The starting design is a helical minibinder of 94 residues that rests its third and fifth helices against an acylphosphatase from Gammaproteobacteria. All structures and binding effects described here are computed, not measured.

Target sequence: MDEKLNSSNKPIIVRRFIVSGKVQGVFFRTSTREQALSRNLSGYAKNLHSGQVEVLAQGDPELIEELFQWLHLGPKLARVDSVIEVGAGCELELEGFKIF

Starting binder sequence: EDVDEILEKYKDSSFEEQLEAFVKYAKENRLSREKFIDLMAIVAQHFKAKRRGQKEAIRRAFEELGFDDEVLEDFIRDMEEDLGFDEEEEEEED

The two are predicted to dock like this:
């Protein structure tokens, strides 16, 4: 019995988070990018006008979960008050992890 | 604690000399990449590192510790936004 593996067999999902607290002006986006890239996740971290940071992560579900847990801690200068998952929409083919 | 000691010891030194001290500290203590980014964020915020020479010194520190250029460029961009570097192109000299 031959099991056929295609190139799209990897589970890839997209999750989106809104991070609240003292999270702008504290290098949160740079730190998030390092955490995401170390896990081969793609996506972005974006400063919102509300003072929050939006994080969209695409990749292995288990590794996105690890990033999600890290987002509750953040870098040393940050004070994270909450991380709320919001709707991600459809999956996107993103390359790398960017900062906006 | 040790960061405070370095800051005090080199408070009259140039930014570049202080960075060299922090890089030496990071190597001697085998800091993780995550901890080094935290260290550099504290240093940049403490010194209000806005000048081109300071950005170049930061670049060299990251390169010495093996970070790629994309991490470095993202760090510098966040630093410029955090430190309130205004890009007012108007020549207003009163």
């Amino acid at each position: 019995m031959d099991e056929k593996l295609n190139s799209s067999n990897k589970p890839i999902i997209v999750r989106r988070f809104i991070v609240s607290g003292k999270v702008q002006g504290v290098f949160f986006r740079t730190s998030t990018r390092e955490q995401a890239l170390s896990r081969n996740l793609s996506g972005y971290a974006k400063n919102l006008h509300s003072g929050q940071v939006e994080v969209l992560a695409q990749g292995d579900p288990e590794l996105i979960e690890e990033l999600f847990q890290w987002l509750h801690l953040g870098p040393k200068l940050a004070r994270v008050d909450s991380v709320i998952e919001v709707g991600a929409g459809c999956e996107l083919e993103l390359e790398g992890f960017k900062i906006f | 604690e040790d960061v405070d000691e370095i800051l005090e010891k080199y408070k009259d030194s140039s930014f570049e000399e202080q960075l060299e001290a922090f890089v030496k500290y990071a190597k001697e203590n085998r800091l993780s990449r995550e901890k080094f980014i935290d260290l550099m964020a504290i240093v940049a915020q403490h010194f209000k590192a806005k000048r081109r020479g300071q950005k170049e010194a930061i670049r060299r520190a990251f390169e010495e510790l093996g970070f790629d250029d994309e991490v470095l460029e993202d760090f510098i961009r966040d630093m410029e936004e955090d430190l309130g570097f205004d890009e007012e192109e108007e020549e207003e000299e009163d």

Binder helix 3 runs from target Glu34 and Gln35 to a target loop bearing Lys76 and Leu77. Helix 5 presents acidic side chains to target Arg29 and Arg33, while binder Ala41, Phe75 and Met79 gather around target Phe27. Each step makes replacements in the best design so far, called the reference.

## Step 1: D74A

Can you tell whether D74A improves or worsens binding? Neither; it is predicted to be about neutral.

Binder Asp74, on helix 5, forms a salt bridge with target Arg33, makes a backbone hydrogen bond to target Thr30 and touches target Ile99. Alanine keeps only the Ile99 contact, so the charge pair seems dispensable in this setting. The starting design remains the reference.

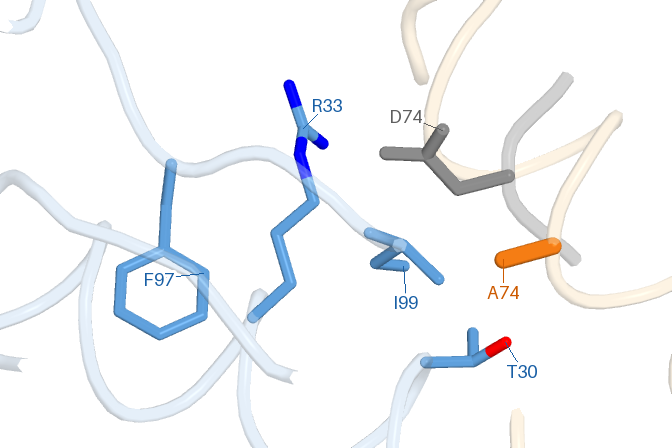
D74A, with the old side chain in gray, the new one in orange, and target Thr30, Arg33, Phe97 and Ile99 in blue. Here and below, any dashes link polar atoms that lie close in one sampled model; the description keeps to bonds found in a majority of the models.

## Step 2: V71E and D78L

Do V71E and D78L hurt or help? They hurt predicted binding and are dropped.

On helix 5, Asp78 pairs with target Arg29 and hydrogen-bonds to the backbone of target Phe27, and a leucine side chain can do neither. Binder Val71 grazes target Arg33 and Glu34, where a new glutamate might be repelled by Glu34. Either replacement could be responsible, and the variant cannot be placed reliably on the target.

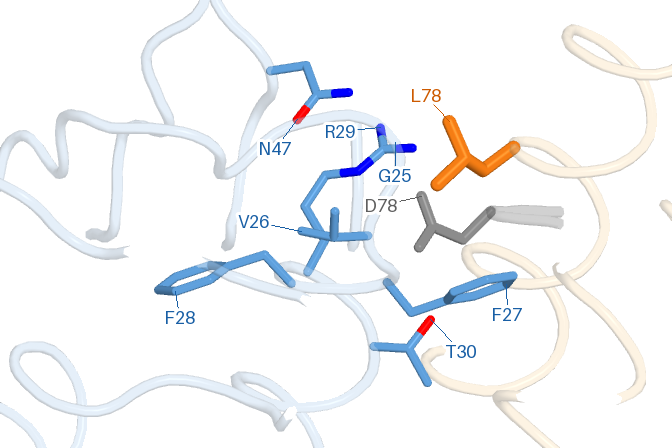
D78L laid onto the reference pose, near target Phe27, Arg29 and Thr30.

## Step 3: R33E, E70N, V71R and D82E

Would you expect R33E, E70N, V71R and D82E to destabilise the complex? Yes, it is predicted to be less stable, and the reference stands.

Binder Arg33, on helix 3, pairs with target Glu34, and binder Glu70, on helix 5, with target Arg33. Reversing one charge and removing the other probably undoes those pairings. The binder also gains bulk at position 71 and length at position 82, beside target Gly25. No dependable pose emerges to show what each does.

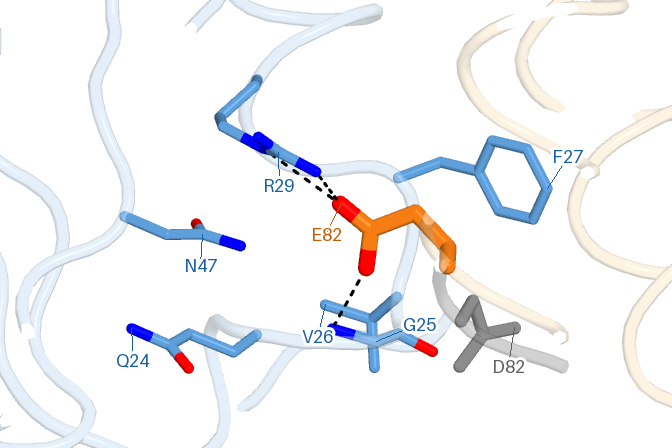
D82E beside target Gly25, Arg29 and Asn47.

## Step 4: R33E, E70A, F75E and R77M

What is the verdict on R33E, E70A, F75E and R77M? Detrimental, by the prediction, so none is kept.

The same charge pairs are disrupted. In addition, a carboxylate replaces the ring of binder Phe75, which lies against target Phe27 and Thr30, and burying a charge there is likely costly. Binder Arg77, which hydrogen-bonds to the backbone of target Ile99, becomes nonpolar. The variant's placement is uncertain, and the blame cannot be divided.

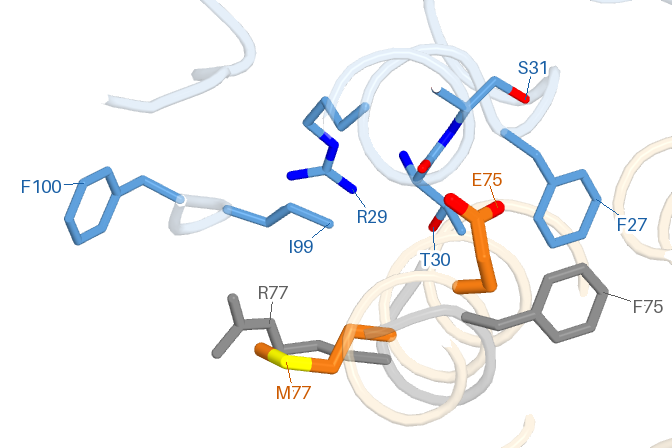
F75E and R77M laid onto the reference pose, with target Phe27, Thr30 and Ile99.

## Step 5: R33N and D78E

Do R33N and D78E improve or worsen binding? They are predicted to improve it greatly, and both enter the reference.

Like the aspartate before it, binder Glu78 engages target Arg29 and the Phe27 backbone, but it also hydrogen-bonds to the backbone of target Phe28 and to Thr30 through both backbone and side chain. The extra methylene seems to carry the carboxylate to the start of a target helix, where exposed backbone NH groups welcome negative charge.

Binder Asn33 trades the salt bridge to target Glu34 for a hydrogen bond and packing. Elsewhere, binder Val3 and Asp4 pick up target Lys76. Glu78 offers an attractive explanation, but neither replacement is tested alone.

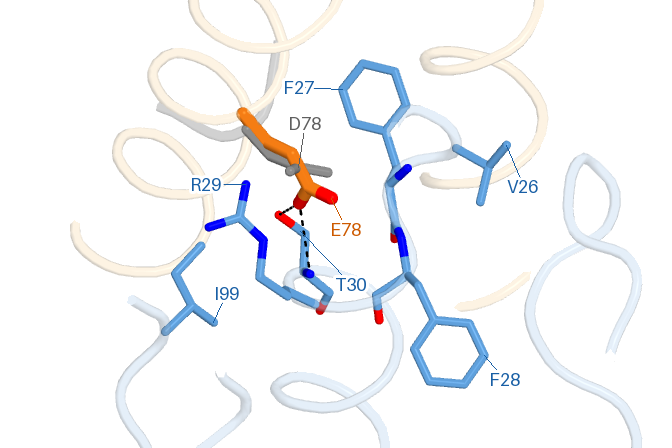
D78E with target Phe27, Phe28, Arg29 and Thr30.

## Step 6: V71I and E78I

Would you say V71I and E78I hurt or help? They hurt predicted binding badly and are discarded.

Isoleucine at binder position 78 has no carboxylate to offer target Arg29 or the neighbouring backbone, a plausible reason why no convincing pose is found. The slightly larger side chain at position 71, at the edge of the interface, may also contribute.

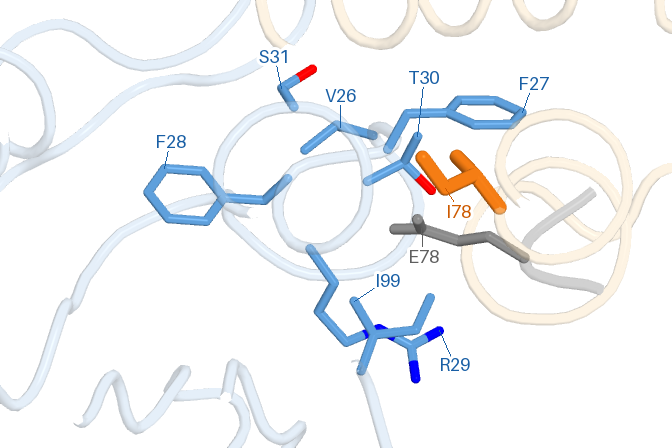
E78I laid onto the reference pose, facing target Phe27, Phe28, Arg29 and Thr30.

## Step 7: D74A

Would you expect D74A to destabilise the present complex? Yes, the predicted loss is large, so Asp74 stays.

Binder Asp74 still pairs with target Arg33 and touches target Ile99, but this time the alanine variant has no reliable pose. The contacts do not explain the contrast with step 1. The same replacement can evidently fare differently once other positions change.

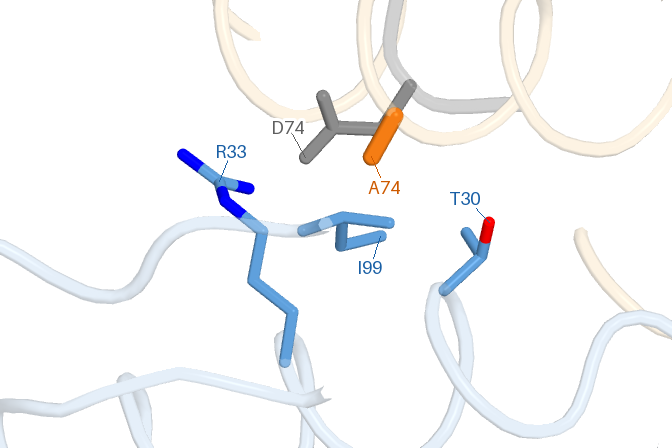
D74A beside target Thr30, Arg33 and Ile99.

## Step 8: E34L and R77K

Your verdict on E34L and R77K? Neutral in the prediction, which leaves the reference unchanged.

Binder Glu34, on helix 3, hydrogen-bonds to target Gln35 and Trp70, whereas leucine rests against target Ser31 and Trp70. Nonpolar contact may make up for the lost bonds. Binder Lys77 preserves arginine's positive charge and its hydrogen bond to the backbone of target Ile99.

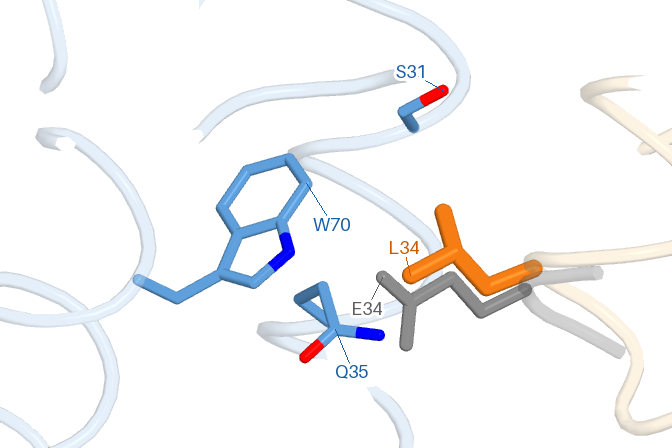
E34L with target Ser31, Gln35 and Trp70.

## Step 9: L7I and V71L

Can you tell whether L7I and V71L improve or worsen binding? They worsen it sharply in the model, and the pair is set aside.

Binder Leu7, on helix 1, leans on target Lys76, a contact that isoleucine, branched nearer the backbone, does not hold. Binder Val3 also lets go of Lys76, and binder Glu34 loses its bond to target Trp70. Leucine at position 71, like valine, only brushes the target.

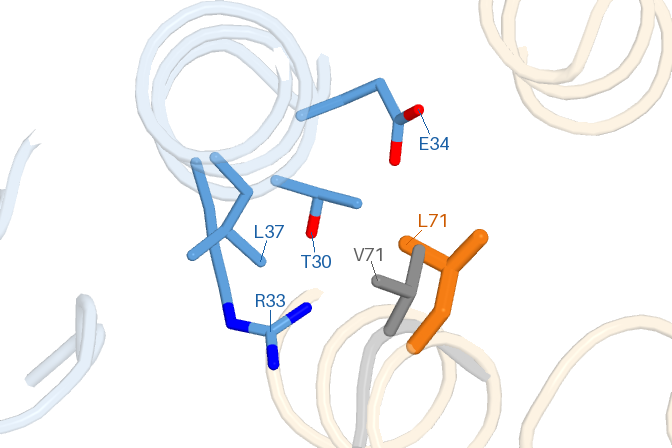
V71L near target Thr30, Arg33, Glu34 and Leu37.

## Step 10: D38W and E70K

Do D38W and E70K help or hurt? They are predicted to hurt severely, and neither is retained.

Binder Asp38, on helix 3, sits against target Lys76 and hydrogen-bonds to its backbone, a spot where tryptophan may be too bulky. E70K turns the salt-bridge partner of target Arg33 into a like charge. Either could explain why the variant finds no trustworthy pose.

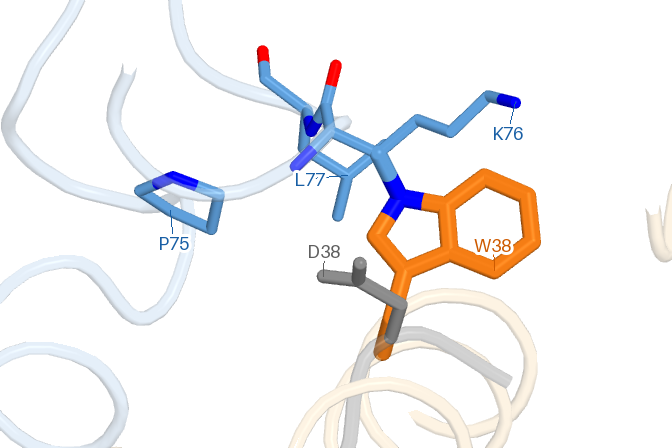
D38W beside target Pro75, Lys76 and Leu77.

## Step 11: D2V, D68Y, F75V and E78K

Should D2V, D68Y, F75V and E78K destabilise the complex? Yes, strongly, according to the prediction, and the reference holds.

The variant's position is unresolved, so only the old contacts offer clues. Binder Lys78 would bring positive charge to target Arg29 and nearby NH groups, and Val75 would cover less of target Phe27 than phenylalanine does. In the binder's loops, Asp2 merely skims target Lys76 and Asp68 has no lasting contact, though their replacements cannot be cleared.

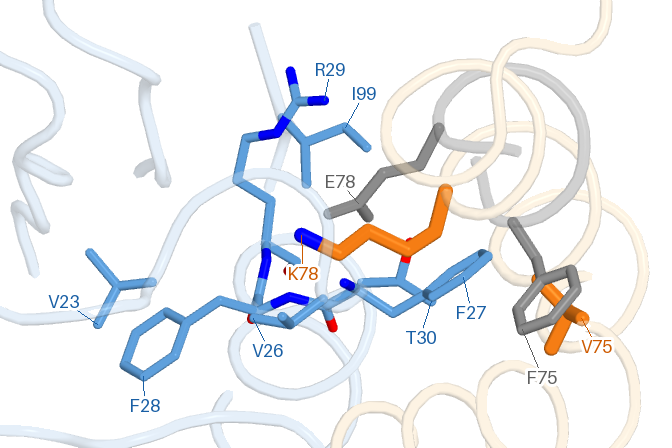
E78K and F75V laid onto the reference pose, with target Phe27, Arg29 and Thr30.

## Step 12: V71L

What is the verdict on V71L alone? Beneficial to predicted binding, so it joins the reference.

Where valine hardly reaches the target helix, the longer leucine settles against target Glu34, probably filling a small gap. This variant differs from that of step 9 only at binder position 7, which points to L7I as the source of that loss, at least alongside Leu71.

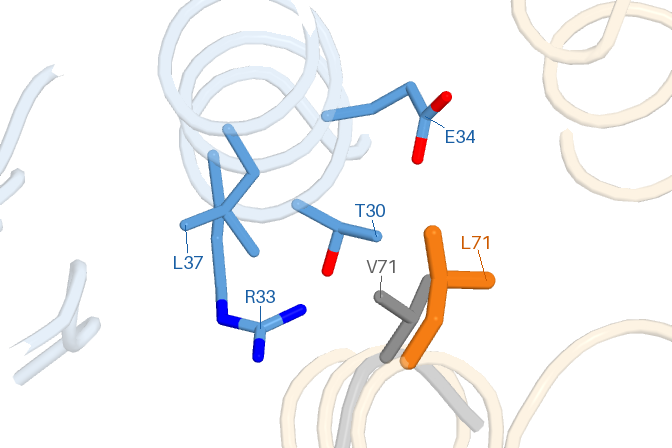
V71L facing target Thr30, Arg33, Glu34 and Leu37.

## Step 13: Q54L, L72E, D74A and R77K

Do Q54L, L72E, D74A and R77K improve or worsen binding? They improve it in the model, and all four are carried forward.

Binder Ala74 gives up the salt bridge to target Arg33 and the contact with target Ile99, but makes a backbone hydrogen bond to target Thr30. Binder Lys77 touches Ile99 without arginine's hydrogen bond. Positions 54, on helix 4, and 72, on helix 5, have no persistent target contact before or after.

Elsewhere, binder Ile37, Asp82 and Leu83 gain contacts with target Thr30, Asn47 and Phe27, respectively. Binder Val3 and Asp4 release target Lys76, and binder Glu34 releases target Trp70. A small shift in seating may explain why alanine is now tolerated, but no single replacement earns the credit.

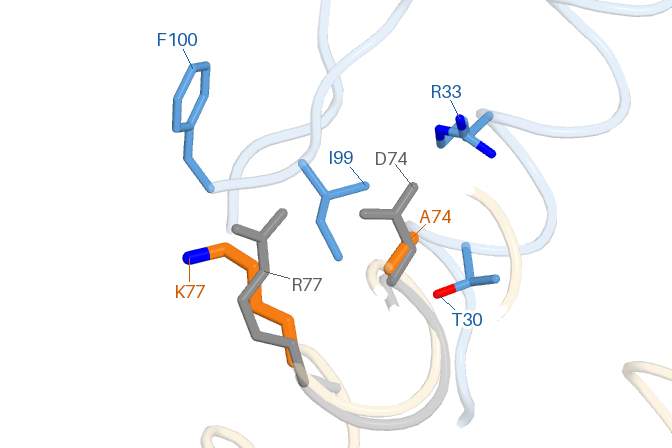
D74A and R77K with target Thr30, Arg33, Ile99 and Phe100.

## Step 14: G53P and L83F

Would you say G53P and L83F hurt or help? They help predicted binding, and the reference takes both.

Binder Phe83, on helix 5, meets target Phe27 as leucine did, perhaps with a better fit between aromatic rings. Position 53 stays out of steady contact, although proline might stiffen that part of helix 4. Binder Asp4 and Leu7 also engage target Lys76 again. The two replacements' contributions cannot be separated.

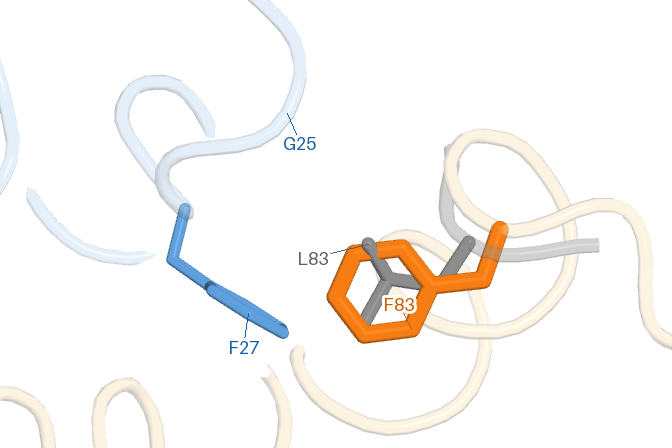
L83F beside target Gly25 and Phe27.

## Step 15: E34M and E81D

Would you expect E34M and E81D to destabilise the complex? No, its computed stability is about the same, and the reference is kept.

Binder Met34 exchanges a hydrogen bond to target Gln35 for packing against target Ser31, Glu34, Gln35 and Trp70, much like the trade in step 8. On helix 5, the shorter Asp81 still forms a salt bridge with target Arg29. Binder Leu7 loses touch with target Lys76.

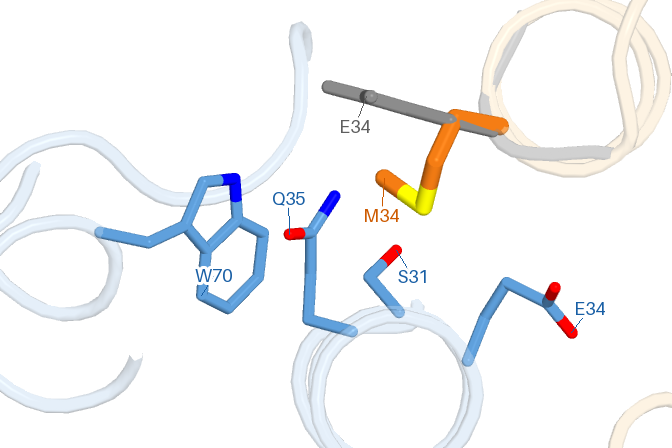
E34M among target Ser31, Glu34, Gln35 and Trp70.

## Step 16: E1M and D12N

Your verdict on E1M and D12N? Highly detrimental in the prediction, so neither is adopted.

Both positions lie in binder loops and make no regular contact with the target in either version. Binder Leu7 parts from target Lys76, but that also happens in the neutral step 15. The contacts do not explain this result.

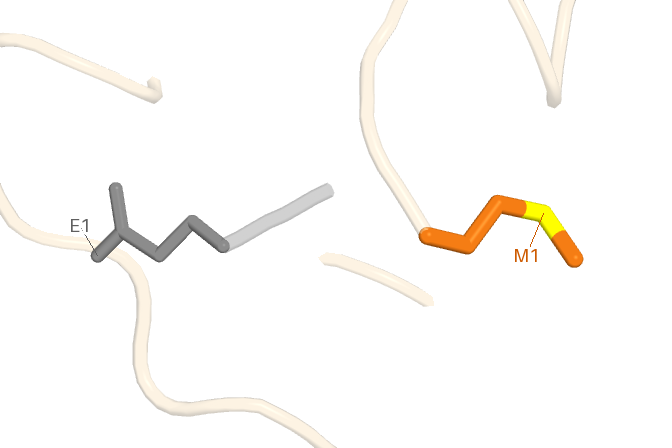
E1M with the old binder laid onto the new pose and no target residue close enough to draw.

## What the predictions favor

The best design is the one from step 14, which carries R33N, G53P, Q54L, V71L, L72E, D74A, R77K, D78E and L83F. It is predicted to bind far better than the start, with a confidently modelled interface.

Its sequence: EDVDEILEKYKDSSFEEQLEAFVKYAKENRLSNEKFIDLMAIVAQHFKAKRRPLKEAIRRAFEELGFDDELEEAFIKEMEEDFGFDEEEEEEED

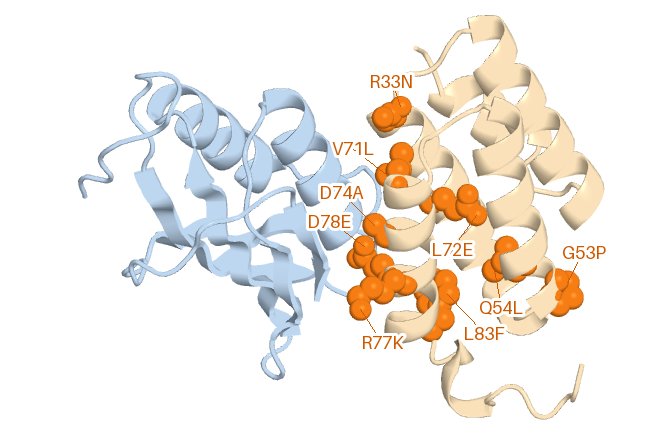
The whole final complex, with the target in pale blue, the binder in pale orange and side chains that differ from the start as orange spheres.

The predictions favor glutamate at binder position 78, where it reaches the target backbone from Phe27 to Thr30 and pairs with Arg29. They also favor a nonpolar surround for target Phe27, supplied by binder Ala41, Ala44, Phe75, Met79 and Phe83. Acidic binder residues meet the target's positive charges: Glu81 and Asp82 at Arg29, Glu70 at Arg33, and Asp4 at Lys76. Leucine is preferred at binder positions 7 and 71, while binder Asn33 and Asp38 hydrogen-bond to target Glu34 and the Lys76 backbone, respectively.

Binder position 34 appears to accept polar or nonpolar side chains, and positions 77 and 81 tolerate replacements that keep their charge. Alanine at position 74 depends on the rest of the sequence, and even replacements away from the interface need checking.

The predictions argue against isoleucine at position 7. On the evidence of combined replacements, they also disfavor a nonpolar or positive residue at 78, a small or charged one at 75, a bulky one at 38, an acid at 33 and the loss of the acid at 70.